# Antibody mutations against a PadR family regulator

The target is a DNA-binding PadR family transcriptional regulator from Actinomycetes.

Target sequence: MGGGPRMTIPTRLVLEALVGASDRELYGVEIGELATLRSGTVHPILARLEGVGWLTSRWEEIDPQVEGRPPRRYYRLTAEGAVAARAALARAHRPAVAWLRPQVGET

Starting antibody Fv: VH: EVKLQQSGAELVKPGASVKLSCTASGFTLTRYNMHWVKQRPGQGLEWIGRIYPRNGFTKYDPKFQGKATITVDMYSNIAYLRLTSLTSEDTAVYYCGRGYPYLGIDLWGAGTTVTVSS VL: DIELTQSPSSVPVTLGESVSISCRSSTSSGSLLLALALYWFLQRPGQSPQLLIYYASERESGVSDRFSGSGSGTDFTLRISRVEAGDFGVYYCLQDTLRPITFGSGTKLEIK

Every structure and every effect on binding described here comes from computation, not experiment.

## The heavy-chain loops

Step 1. Antibody residues carry H: or L: and are numbered sequentially along each chain, while target residues have no prefix. In the starting design, our reference, H:R54 in CDR-H2 touches L34 and hydrogen-bonds to its backbone. H:Y102 in CDR-H3 lies against E16, R86, L89, A90 and H93. Does the H:R54G, H:Y102M variant bind less well than the reference?

Prediction: Yes, far less well. No reliable pose emerges. Glycine has no side chain to reach L34 and methionine lacks tyrosine's flat face, so either loss could be responsible.

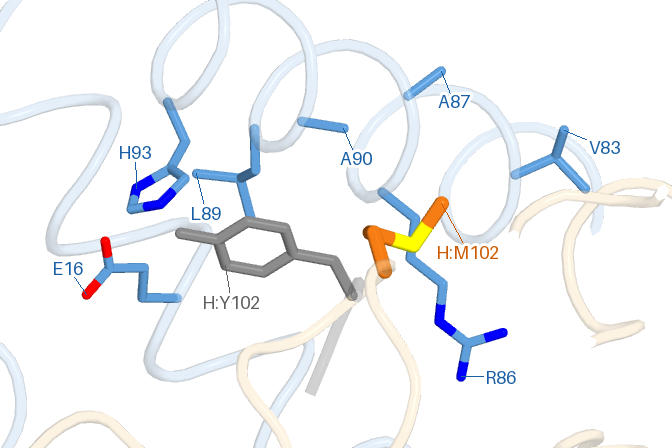
H:Y102M, with the variant laid onto the earlier pose near E16, R86, L89 and A90; old side chains are gray, new ones orange and target residues blue. In every panel, a dashed line is a polar contact in that particular model; the text goes by what most predictions agree on, which may be fewer bonds.

Step 2. H:Y102L replaces the same tyrosine, and L:E58D shortens a CDR-L2 residue with no steady target contact. Is it true that these would leave binding unaffected?

Prediction: No, binding would drop sharply. The placement becomes uncertain. The tyrosine is the likelier cause, as leucine may cover too little of that helical surface.

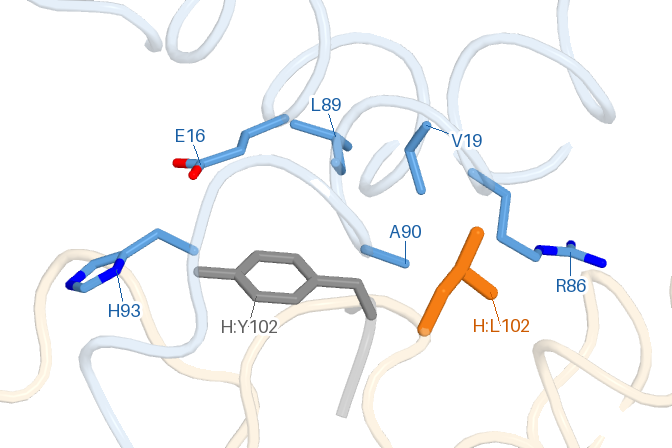
H:Y102L beside E16, R86, L89 and A90.

Step 3. H:R54E reverses the charge beside L34, and H:L103P alters a CDR-H3 residue resting on A90 and H93. Does the pair favour binding or disfavour it?

Prediction: It strongly disfavours it. No dependable complex forms in the model. Glutamate may be unwelcome near acidic E16, or proline may distort the loop.

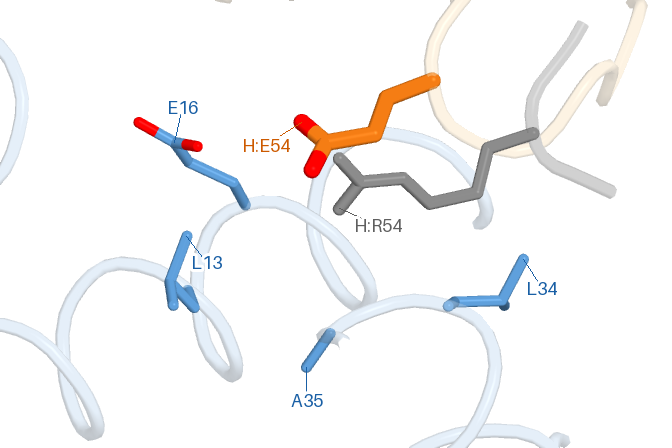
H:R54E near L13, E16 and L34.

Step 4. H:F57D replaces a CDR-H2 ring lying against A21, R24 and L26, while L:E60Q changes a CDR-L2 residue without steady contact. In which direction do they push binding?

Prediction: Downward. The pose is unresolved, but a small charged group is probably a poor substitute on this partly nonpolar patch.

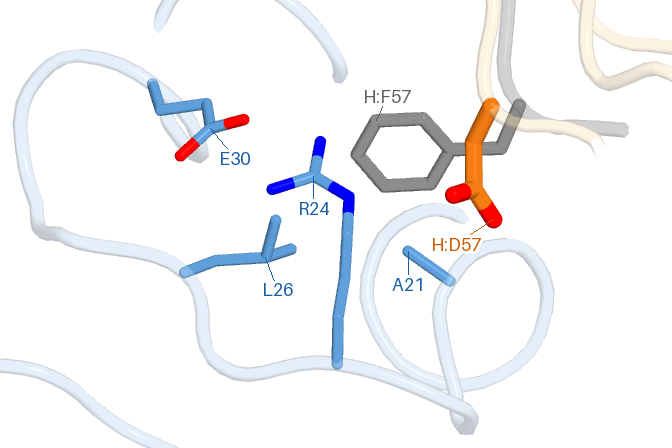
H:F57D near A21, R24 and L26.

Step 5. H:N33Y enlarges a CDR-H1 residue that has no steady contact, and H:R54P replaces the arginine at L34. Does this variant bind less well than the reference?

Prediction: No, it binds far better and becomes the reference. H:Y33 rests on G20 and hydrogen-bonds to the backbone of V19 and G20, while H:P54 only grazes L34. In the shifted pose, H:R50 forms a salt bridge with D23 and H:Y52 reaches A21, though H:N55 leaves L34 and H:F57 leaves A21 and L26. Glycine probably leaves room for the ring to approach the backbone, and proline may steady its loop; their shares cannot be separated.

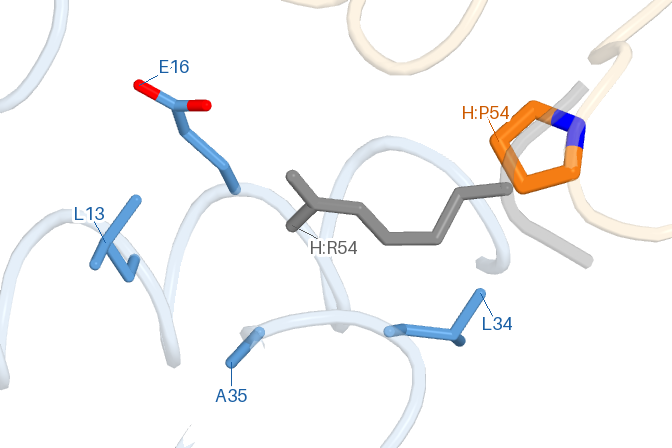
H:R54P near L13, E16 and L34.

## The light-chain edge and CDR-H3

Step 6. In CDR-L1, L:L32Y changes a residue without steady contact, and L:L36E replaces a leucine touching A87. Is it true that these would leave binding unaffected?

Prediction: No, binding would fall steeply. No trustworthy pose is found. A charge may be costly against nonpolar A87, though the added tyrosine could also interfere.

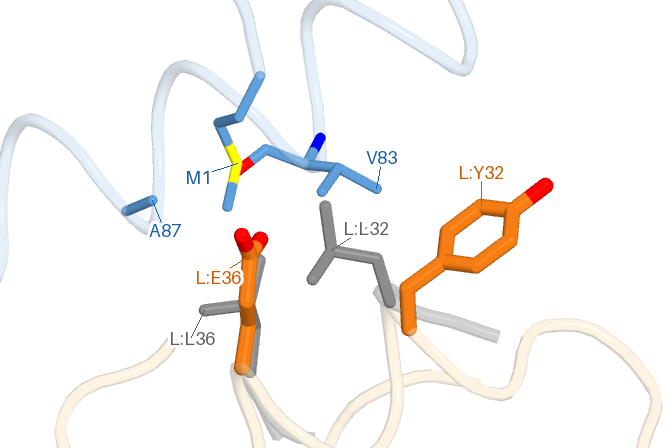
L:L36E and L:L32Y, laid onto the earlier pose near M1, V83 and A87.

Step 7. L:L32I and L:E58Q both alter residues with no steady hold on the target. Do they favour binding or disfavour it?

Prediction: Neither, it seems, and the reference stays. Neither new side chain engages the target. A hydrogen bond that H:Y102 makes to E16 in the reference disappears at no evident cost.

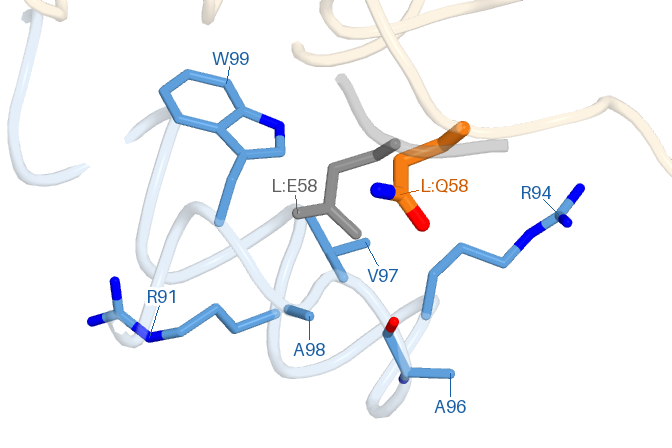
L:E58Q near R91, R94 and W99.

Step 8. H:P101V replaces a CDR-H3 proline resting on V19 and G20, and L:S61Y enlarges a CDR-L2 residue without steady contact. In which direction do they push binding?

Prediction: Nowhere; it stays about level, so neither is kept. Valine retains both neighbours and adds E16, while L:Y61 reaches R101. The pose shifts, losing the H:R50 salt bridge and the H:Y102 hydrogen bond, so gains and losses may cancel.

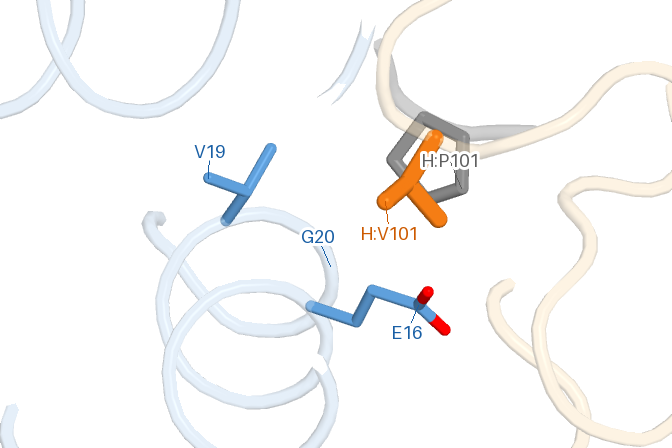
H:P101V beside E16, V19 and G20.

Step 9. H:R31N replaces the CDR-H1 arginine that forms a salt bridge with E16, and L:L36Y enlarges the leucine at A87. Does this variant bind less well than the reference?

Prediction: Yes, much less well. Its position on the target is uncertain. Asparagine cannot supply the charge pairing, and tyrosine may crowd A87.

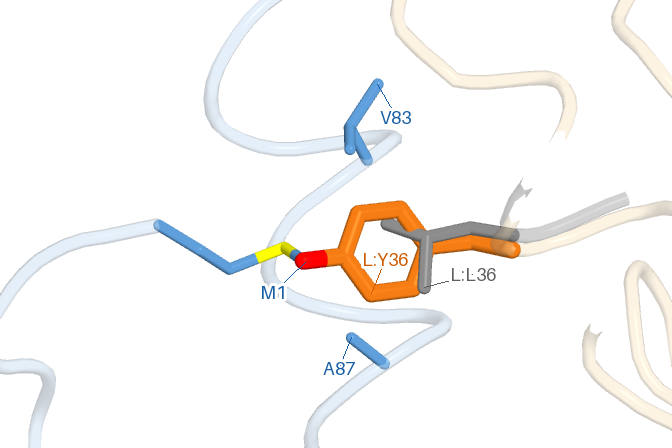
L:L36Y, laid onto the earlier pose near V83 and A87.

Step 10. H:Y102W replaces the tyrosine that hydrogen-bonds to E16 and lies against it, R86, L89 and A90. L:L36S shrinks the leucine at A87. Is it true that these would leave binding unaffected?

Prediction: Yes, essentially unaffected, and the reference stands. In a shifted pose, tryptophan covers the same residues without the hydrogen bond, and serine just brushes V83 and R86. A broad ring seems to serve at H:102, and L:36 apparently tolerates something small and neutral.

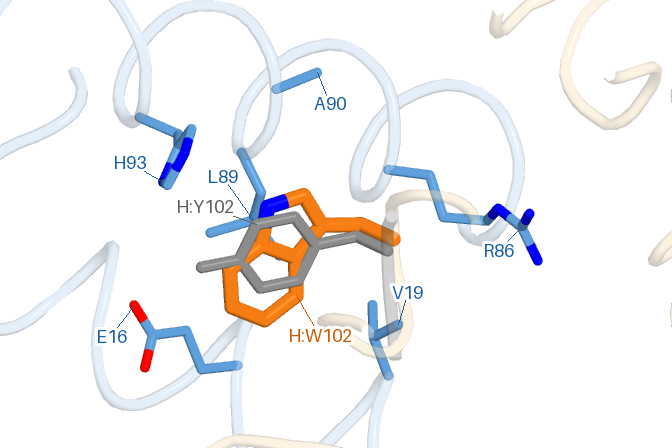
H:Y102W against E16, R86, L89 and A90.

## Around the target's charged residues

Step 11. H:T58N changes a CDR-H2 residue that grazes D23, and L:Y54R changes a framework residue that grazes R94. Do they favour binding or disfavour it?

Prediction: They strongly disfavour it. No convincing pose remains. Such faint contacts explain little, although the new arginine could repel R94.

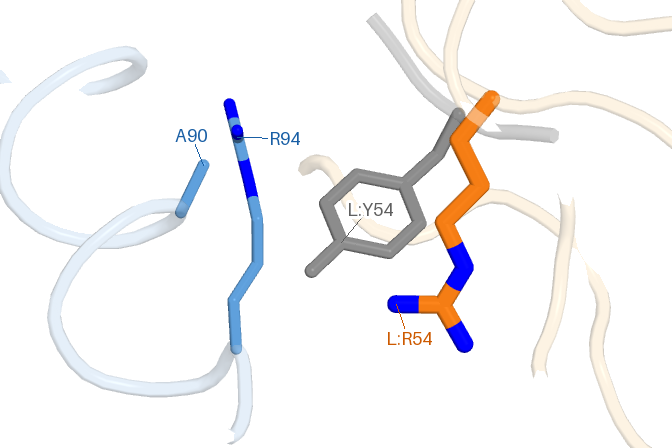
L:Y54R near A90 and R94.

Step 12. H:N55D alters a CDR-H2 residue lightly touching A21 and R24, and H:F57L replaces the ring now against D23 and R24. In which direction do they push binding?

Prediction: Steeply downward. The model settles on no clear arrangement. Aspartate may sit badly near D23, and leucine may lack the flat surface this loop suits.

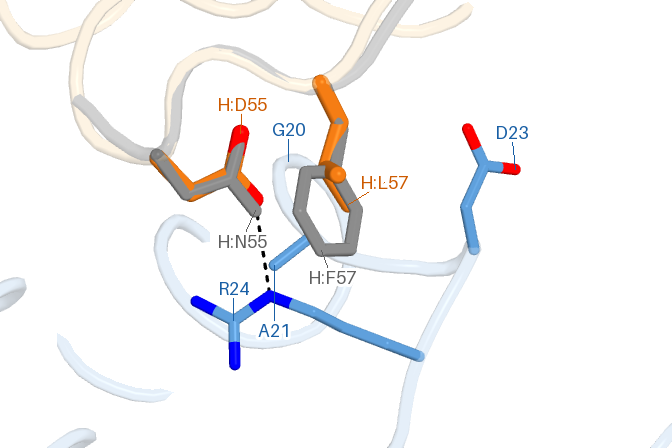
H:N55D and H:F57L near A21, D23 and R24.

Step 13. H:R31E reverses the charge paired with E16, and H:Y102R replaces the ring spanning E16, R86, L89 and A90. Does this variant bind less well than the reference?

Prediction: Yes, far less well. The pose is again unreliable. Both mutations could bring like charges together, glutamate facing E16 and arginine facing R86.

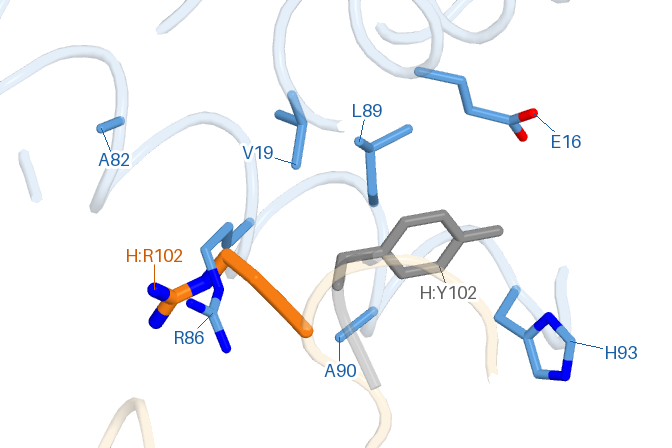
H:Y102R, laid onto the earlier pose near E16, R86, L89 and A90.

Step 14. H:Y102F removes the hydroxyl from the tyrosine bonded to E16, and L:Y54F does likewise to the one grazing R94. Is it true that these would leave binding unaffected?

Prediction: No, binding would drop. H:F102 touches V19 and R86, with a backbone hydrogen bond to R86, but leaves E16, L89 and A90. L:F54 has no steady contact. H:Y100 takes over bonding to E16 and L:L33 reaches R86, while H:P101 loses V19. Since steps 7 and 10 tolerate losing the E16 hydrogen bond, reduced helix coverage is a likelier explanation.

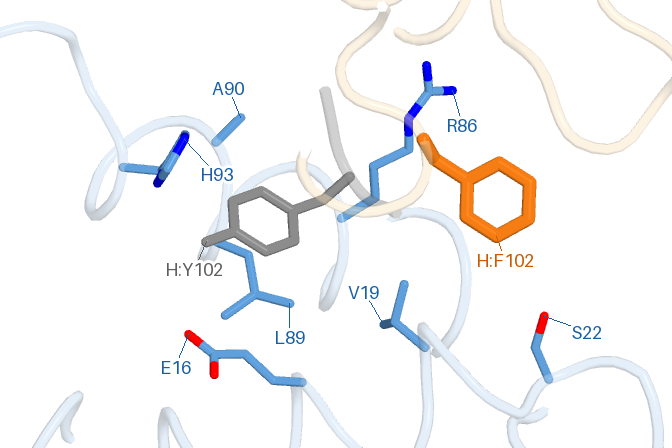
H:Y102F near E16, V19, R86 and L89.

## The target's V19–R24 stretch

Step 15. H:N55I replaces the asparagine that brushes A21 and R24, and H:I105P changes a CDR-H3 residue without steady contact. Do they favour binding or disfavour it?

Prediction: They favour it, giving a new reference. H:I55 nestles against A21, R24 and L34, while H:P105 stays off the target. The pose shifts and H:F57 regains A21, although the H:R50 salt bridge and H:Y102 hydrogen bond go. Isoleucine plausibly fills a nonpolar gap, but proline may also help by shaping its loop.

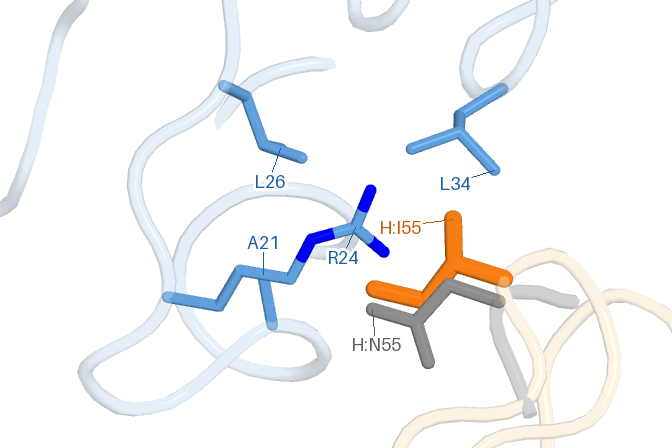
H:N55I beside A21, R24 and L34.

Step 16. H:F57Y adds a hydroxyl to the ring on A21 and R24, and L:E58N changes a residue without steady contact. In which direction do they push binding?

Prediction: Upward, and both are carried forward. H:Y57 lies against D23 and R24 and hydrogen-bonds to D23. L:N58 makes no steady contact, and L:Y55 slips off R86 as the pose shifts. A ring that also offers a polar group probably suits this charged loop, though the light-chain mutation may contribute.

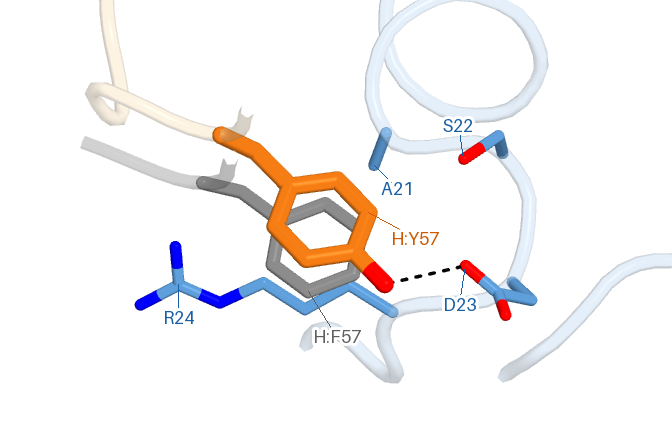
H:F57Y beside A21, D23 and R24.

Step 17. H:Y33S replaces the tyrosine bonded to the V19 and G20 backbone, and H:D106Y changes a CDR-H3 residue without steady contact. Does this variant bind less well than the reference?

Prediction: Yes, less well. Neither new residue holds the target. In the shifted pose, H:Y57 trades packing on D23 for S22, H:Y52 loses A21 and L:Y55 regains R86. Serine is probably too short to reach the backbone.

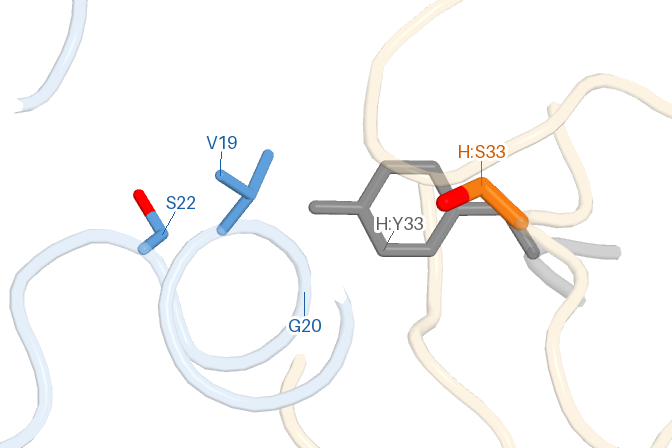
H:Y33S near V19, G20 and S22.

Step 18. H:Y57Q replaces the ring that bonds to D23 and lies against R24, and H:R98F changes a CDR-H3 residue without steady contact. Is it true that these would leave binding unaffected?

Prediction: No, binding would drop sharply. The pose shifts, with glutamine touching A21 and D23 but losing R24 and the hydrogen bond, while H:F98 meets W99. Losing the ring may explain this, as may a disturbed base of CDR-H3.

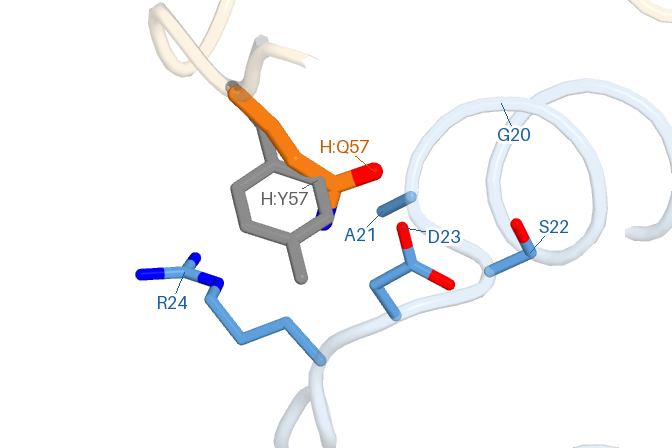
H:Y57Q near A21, D23 and R24.

## The interface as a whole

The best design is the reference from step 16, carrying H:N33Y, H:R54P, H:N55I, H:F57Y, H:I105P and L:E58N. It is predicted to bind far better than the start, with a confidently modelled interface.

Final sequence: VH: EVKLQQSGAELVKPGASVKLSCTASGFTLTRYYMHWVKQRPGQGLEWIGRIYPPIGYTKYDPKFQGKATITVDMYSNIAYLRLTSLTSEDTAVYYCGRGYPYLGPDLWGAGTTVTVSS VL: DIELTQSPSSVPVTLGESVSISCRSSTSSGSLLLALALYWFLQRPGQSPQLLIYYASNRESGVSDRFSGSGSGTDFTLRISRVEAGDFGVYYCLQDTLRPITFGSGTKLEIK

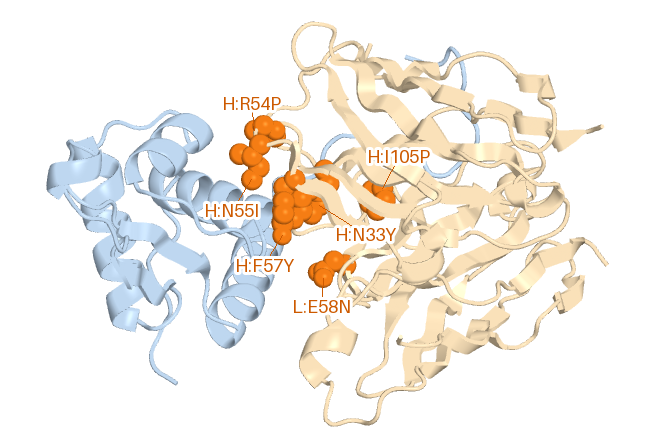
The final complex, with the target pale blue, the antibody pale orange and side chains that differ from the start as orange spheres.

Along the target's V19–R24 stretch, the predictions favour tyrosine at H:33 to reach the backbone, supported by H:Y52 and a compact nonpolar residue at H:101. They favour isoleucine at H:55 between A21, R24 and L34, proline beside it at H:54, and tyrosine at H:57 against D23 and R24.

On the helical surface formed by E16, R86, L89 and A90, they favour a broad ring at H:102, tyrosine or tryptophan, with H:Y100 and H:L103 nearby on H93. Complementary charges complete the modelled interface: H:R31 with E16, H:K59 with D23 and L:D96 with R86.

The predictions argue against non-aromatic residues at H:57 and H:102, losing arginine at H:31, acids at H:54 or H:55, glutamate or tyrosine at L:36, and arginine at L:54. Because every mutation comes paired with another, each preference remains an inference.